# Reading a minibinder interface with ThiS, mutation by mutation

The target is the sulfur carrier protein ThiS from Clostridia: MVQINGEQVEASKVVGKTLLAYVTEAGYDPVGIVIEKNMEIIHREDFDKVNIADEDVIEILHFVGGGQF

The starting design is an 81-residue minibinder: MFRVYFSIFKEVFRLLARKYGLSHLINSERVARRLRILAYLVDTKGLEEVKGDIVRVMAEFGSRSFGREVAREFERRVNAL

Backbone model:
């Protein structure tokens, strides 16, 4: 199993994809997100170099910016 | 500064979670992951840029009021460094 944003995802649906491929297919804009995989921040320039593996724990956060409370 | 921001976020979350009846989340791995991302954003984009995102992300665990207090207390502690 793979966990993405707290939800269990069947490994056969995501394992082997790059992070870039996954987030693009899921409808994210890669410029506006931060990805943490297994407690490591994955920098945007590496999204196409990092593959999802079975048992990965992935957190994807969309940030807006602009600094308002 | 990343480690300092993450440490402050963890302490602020711990204190305010107790106040808001969210003590069951204090050691949540998902909370920790979100705080780590927020610390990264503060470190790379600056606190003023990220304030609204702190409120929004923390509000998902509790209430908008909780999210605002977390952001306010985080800012207070960062400004006191």

The site has two parts. Helix 3 of the binder lies across the target's strands, where acidic Glu36 and Glu59 sit beside hydrophobic Val34 and Leu61. Binder helix 4 follows the target's glycine-rich tail, from Phe63 to Phe69.

All structures and binding effects here come from computation, and none has been measured. Each step makes one mutation in the running best, which at first is the starting design.

## Step 1: E49D

E49D vs. the running best is a tie in predicted binding. Binder Glu49, on helix 4, rests against target Gly65 and hydrogen bonds to the Gly66 backbone, while the shorter aspartate only grazes them. Other binder contacts with target Gln68 and Phe69 also go, so this part of the interface appears to have some slack. The starting design stays.

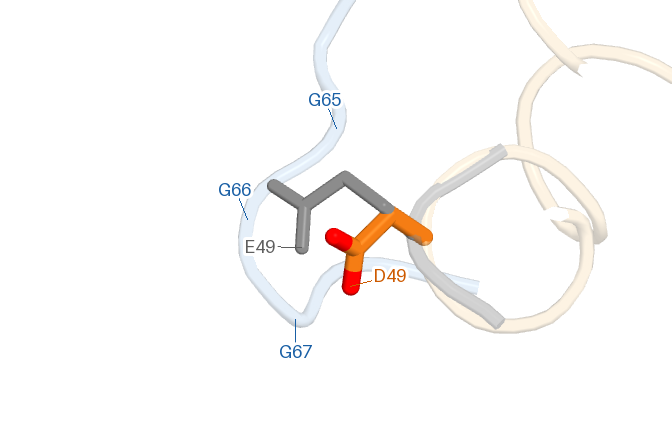
E49D, with the old side chain in gray, the new one in orange, and target Gly65, Gly66 and Gly67 in blue. Here and below, any dashes link polar atoms that lie close in one sampled model; the discussion ignores those that don't recur across predictions.

## Step 2: R34H

If I had to sum up the prediction for R34H in a word, it'd be neutral. Binder Arg34, on helix 3, forms a salt bridge with target Glu59 and leans on Leu61. Histidine gives up both but still touches Glu59 and hydrogen bonds to it, which may be compensation enough. Backbone hydrogen bonds to target Gly67 and Gln68 also disappear. The binder keeps Arg34.

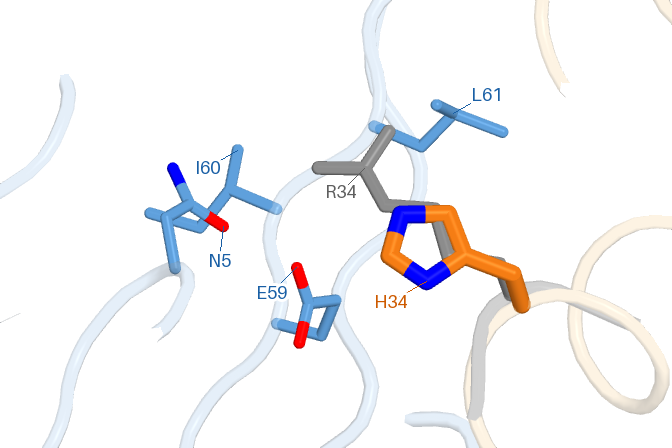
R34H beside target Asn5, Glu59, Ile60 and Leu61.

## Step 3: F2M

For binding to the target, F2M is predicted to be beneficial. Neither phenylalanine nor methionine makes lasting contact with ThiS from this spot on binder helix 1, and the only interface change is a lost backbone hydrogen bond between binder Glu48 and target Gly67. The contacts don't explain the gain. This variant becomes the running best.

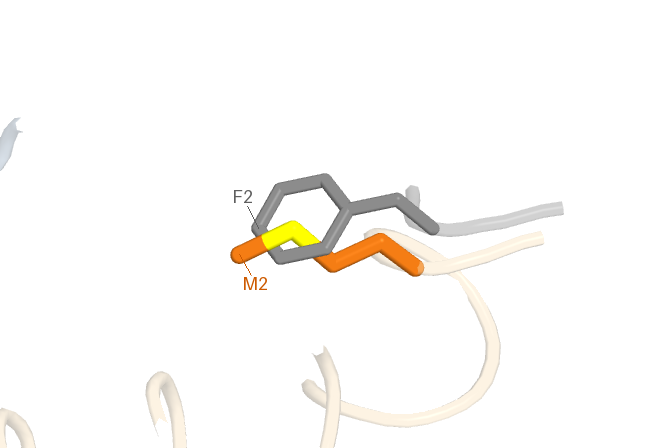
F2M, with no target residue near enough to draw.

## Step 4: L15E

Following L15E, the binder is expected to hold the target about as tightly as the running best. This swaps a hydrophobic side chain on helix 1 for an acidic one, but neither engages ThiS steadily, which fits the lack of effect. Binder Leu15 stays.

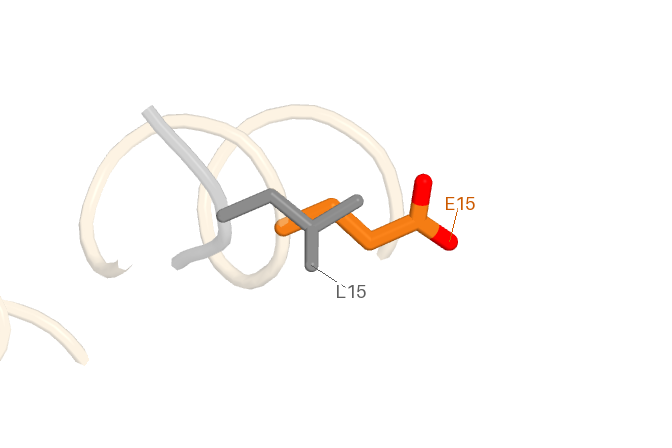
L15E, with no target residue within drawing range.

## Step 5: R33H

The R33H change seems to hurt predicted binding. From helix 3, binder Arg33 forms a salt bridge with target Glu59, hydrogen bonds to Gln3 and lies along Glu36 and Val57. Histidine hydrogen bonds to target Glu36 and touches Met39 and Glu59, and binder Arg72 picks up target Phe69. Being shorter and mostly uncharged, histidine probably cannot replace the ion pair or the reach to Gln3. The mutation is dropped.

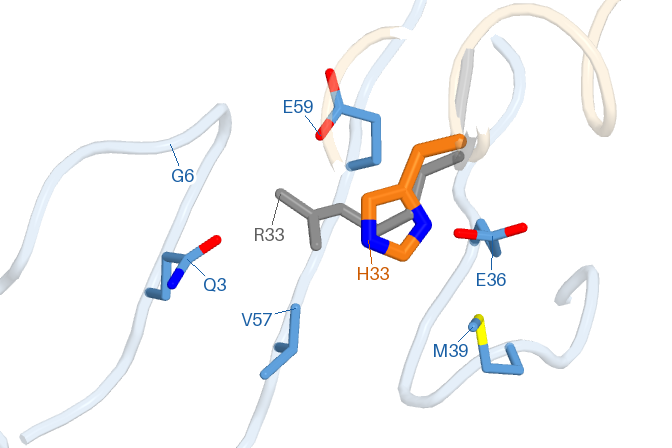
R33H among target Gln3, Glu36, Met39, Val57 and Glu59.

## Step 6: E49D

E49D vs. the running best, which now carries Met2, is again a computed tie. Binder Glu49 here contacts target Gly65, Gly66 and Gly67, whereas aspartate keeps just the main-chain hydrogen bond with Gly66. As in step 1, the longer side chain seems to add little. Glu49 remains.

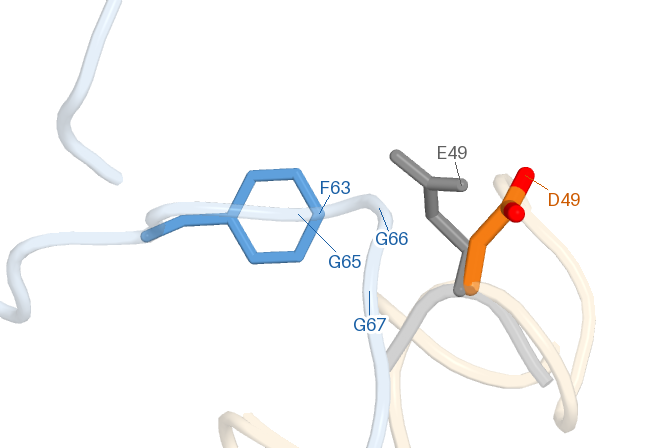
E49D next to target Phe63, Gly65, Gly66 and Gly67.

## Step 7: R33Y

In a word, the prediction for R33Y is worse. Tyrosine preserves the packing against target Glu36, Val57 and Glu59 and adds hydrogen bonds to the backbone of Asn38 and Met39. Binder Arg30 and Arg36 gain some packing too. Yet, as with histidine, the salt bridge to target Glu59 and the hydrogen bond to Gln3 are gone, which suggests they matter more than extra contact surface. Binder Arg33 is kept.

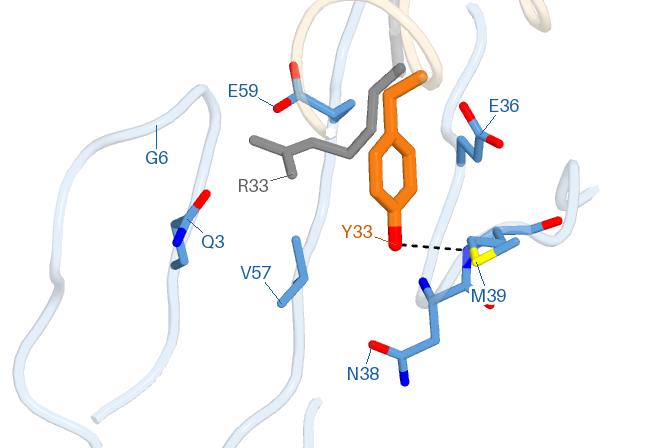
R33Y with target Gln3, Glu36, Asn38, Met39, Val57 and Glu59.

## Step 8: R30N

For modelled binding, R30N is harmful. Binder Arg30, on helix 3, sits against target Asn5, hydrogen bonds to its backbone and pairs with the charge of Glu59. Asparagine manages only a hydrogen bond to Glu59. It likely lacks both the length and the charge this position uses, and the running best is unchanged.

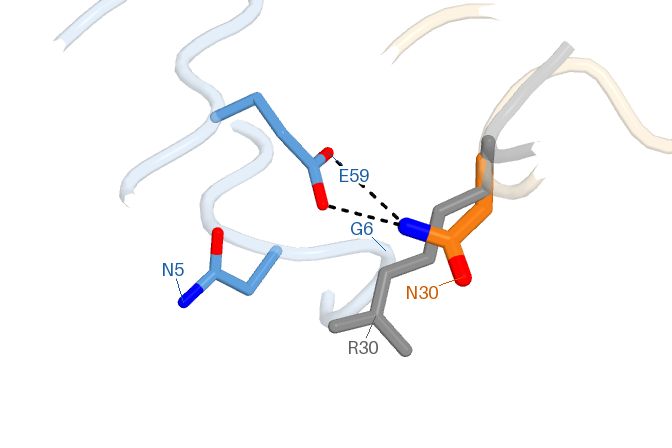
R30N near target Asn5, Gly6 and Glu59.

## Step 9: K51R

After K51R, the design is predicted to bind about as tightly as the running best. Binder Lys51, on helix 4, rests on target Phe69, while arginine only brushes Gly67, Gln68 and Phe69. The charge is preserved, and close packing here appears dispensable. Lys51 stays.

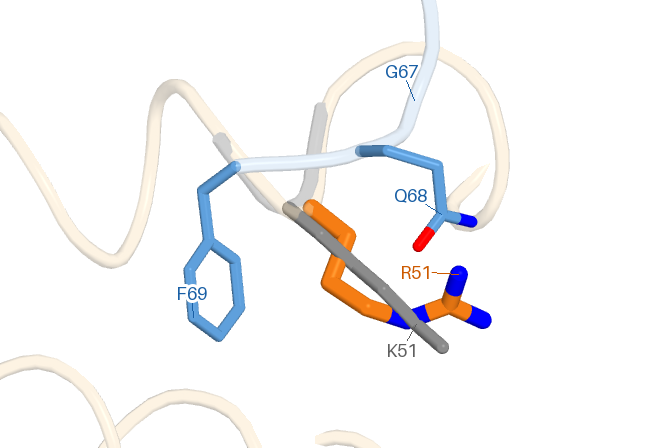
K51R alongside target Gly67, Gln68 and Phe69.

## Step 10: K45L

The K45L change seems to help predicted binding a great deal. Binder Lys45, on helix 3, lies against target Phe63, and leucine has the same partner. The likely difference is chemistry: leucine covers the aromatic ring without bringing along a charge that prefers water. Meanwhile, binder Gly52 gains a backbone hydrogen bond with target Gly67, and binder Asp53 loses its packing against target Val64. Leu45 joins Met2 in the running best.

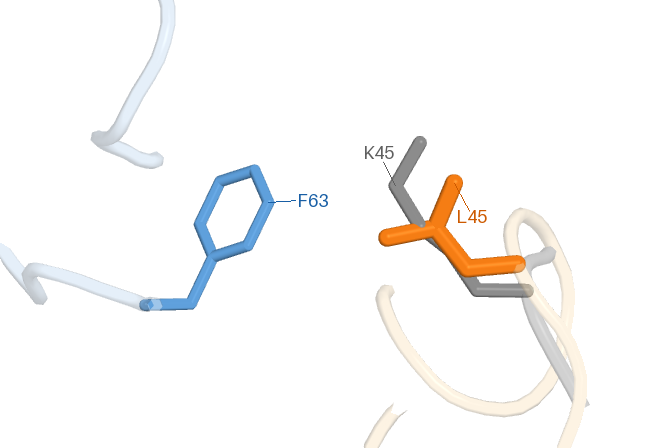
K45L against target Phe63.

## Step 11: R34P

R34P vs. the running best gives a large predicted advantage to the running best. Binder Arg34 now hydrogen bonds to the backbone of target Ile60, besides engaging Glu59 and Leu61. The proline variant cannot be placed reliably on the target, so its contacts are unknown. Proline lacks the backbone NH that a helix needs and may well distort helix 3. It is discarded.

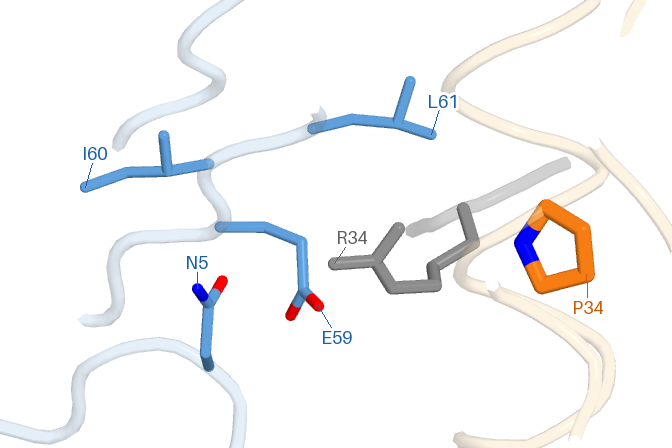
R34P overlaid on the earlier design's pose, with target Asn5, Glu59, Ile60 and Leu61.

## Step 12: I37K

If I had to sum up the computed result of I37K, it'd be much worse. Binder Ile37, on helix 3, nestles among target Val34, Glu36, Glu59 and Leu61. Lysine keeps these neighbors, reaches Ile41 and even forms salt bridges with both glutamates. However, binder Arg30 loses its hold on target Asn5 and its packing against Glu59. Burying a charge beside hydrophobic residues probably costs more than the new ion pairs repay. Binder Ile37 stays.

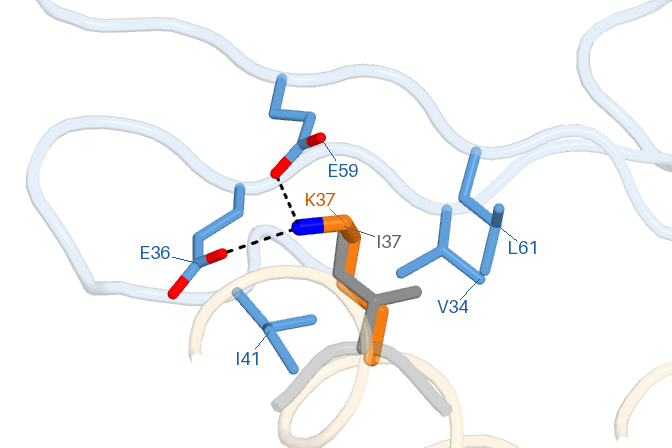
I37K among target Val34, Glu36, Ile41, Glu59 and Leu61.

## Step 13: R36V

For binding to ThiS, R36V is predicted to be harmful. Binder Arg36, on helix 3, forms a salt bridge with target Glu36, whereas valine touches target Ile41. Binder Arg33 shifts to target Glu36 and Met39, giving up its bonds to Gln3 and Glu59, and binder Leu38 comes off target Leu61. Part of Arg36's value may be that it leaves its neighbor free to pair with Glu59. The arginine is retained.

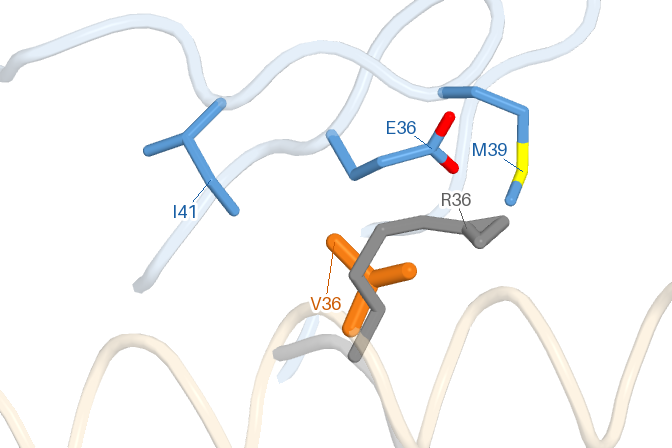
R36V beside target Glu36, Met39 and Ile41.

## Step 14: L45F

Following L45F, the binder is expected to bind far less tightly. Like leucine, phenylalanine contacts target Phe63, and binder Val50 now does too. But binder Leu38 loses target Leu61, and binder Gly52 loses its backbone bond to target Gly67. Hydrophobicity alone is apparently not enough, and the bigger, stiffer ring may shift how the helices sit. Leu45 is kept.

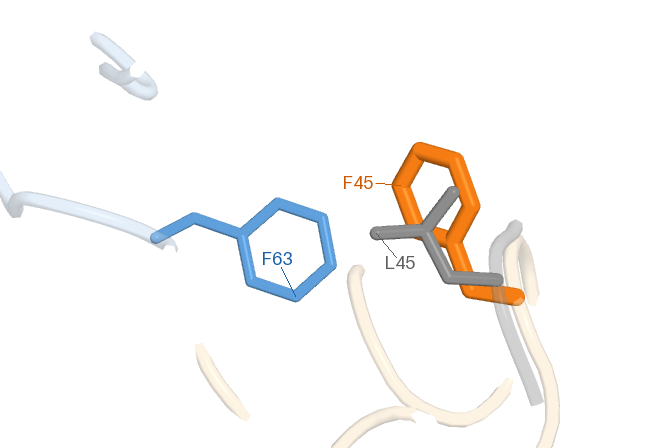
L45F against target Phe63.

## Step 15: R34K

The R34K change seems to hurt modelled binding badly. Lysine keeps the salt bridge to target Glu59 but loses arginine's contact with Leu61 and its hydrogen bond to the Ile60 backbone. The bond between binder Gly52 and target Gly67 goes as well. Charge alone seems insufficient here. Histidine also lost Leu61 and tied, but in a design without the Ile60 bond, so that bond or the changed background may explain the difference. Binder Arg34 stays.

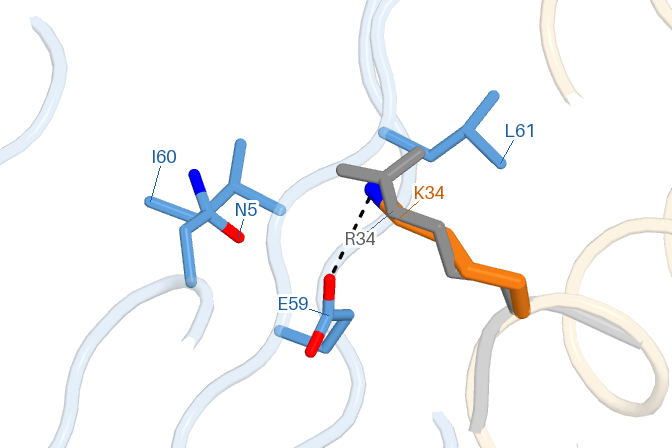
R34K with target Asn5, Glu59, Ile60 and Leu61.

## Step 16: E49Y

E49Y vs. the running best comes out as a predicted tie. Tyrosine lies on target Gly65 and Gly66 and keeps the main-chain hydrogen bonds to Gly66 and Gly67. Glutamate's side-chain bond to Gly66 is lost, as is the bond from binder Gly52 to target Gly67. Together with the aspartate results, this suggests that the side chain matters little here. The mutation is not carried forward.

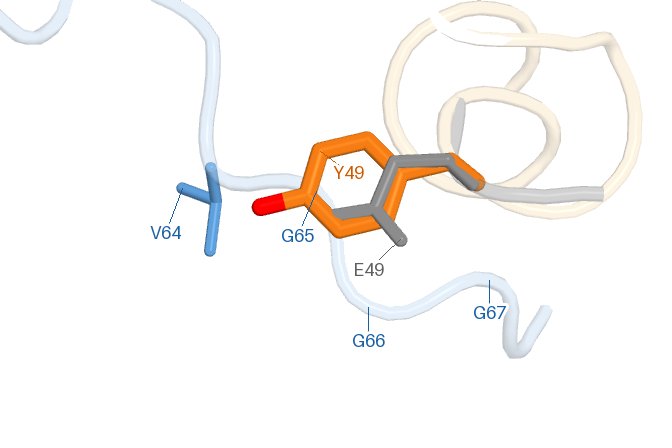
E49Y along target Val64, Gly65, Gly66 and Gly67.

## What ThiS wants from a binder

The overall best design carries F2M and K45L, has a confidently modelled interface, and is predicted to bind far better than the start: MMRVYFSIFKEVFRLLARKYGLSHLINSERVARRLRILAYLVDTLGLEEVKGDIVRVMAEFGSRSFGREVAREFERRVNAL

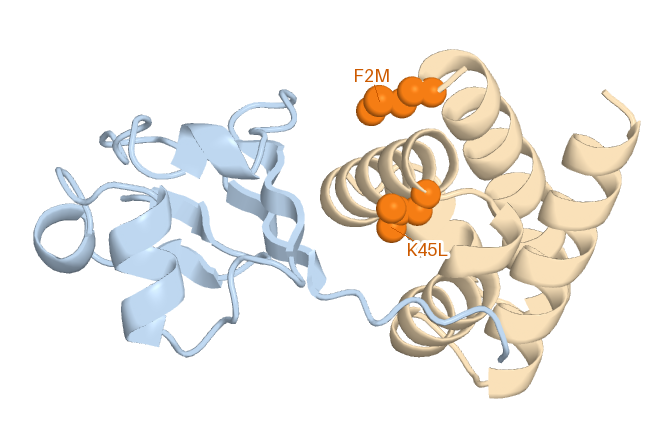
The final complex, with the target in pale blue, the binder in pale orange, and the side chains from F2M and K45L as orange spheres.

The predictions favor a helix that presents arginines to the target's acidic patch: binder Arg30, Arg33 and Arg34 around target Glu59, and binder Arg36 at target Glu36. Reach and hydrogen bonding appear to count alongside charge. Every replacement tried at these positions fares worse, apart from the early tie for R34H.

They also favor well-fitting nonpolar side chains, with binder Ile37 over target Val34 and Leu61, and binder Leu45 on target Phe63. Binder Tyr40 and Leu41 extend this surface, though neither is tested. Met2 is preferred to phenylalanine for reasons the interface doesn't reveal. Along the target's tail, where the hydrogen bonds go to backbone, binder positions 49 and 51 tolerate the changes tried without gaining from them.

For better predicted binding, avoid lysine at binder positions 34, 37 and 45, a bulky phenylalanine at 45, and proline within helix 3. Be wary, too, of new contacts that come at the expense of the arginine network.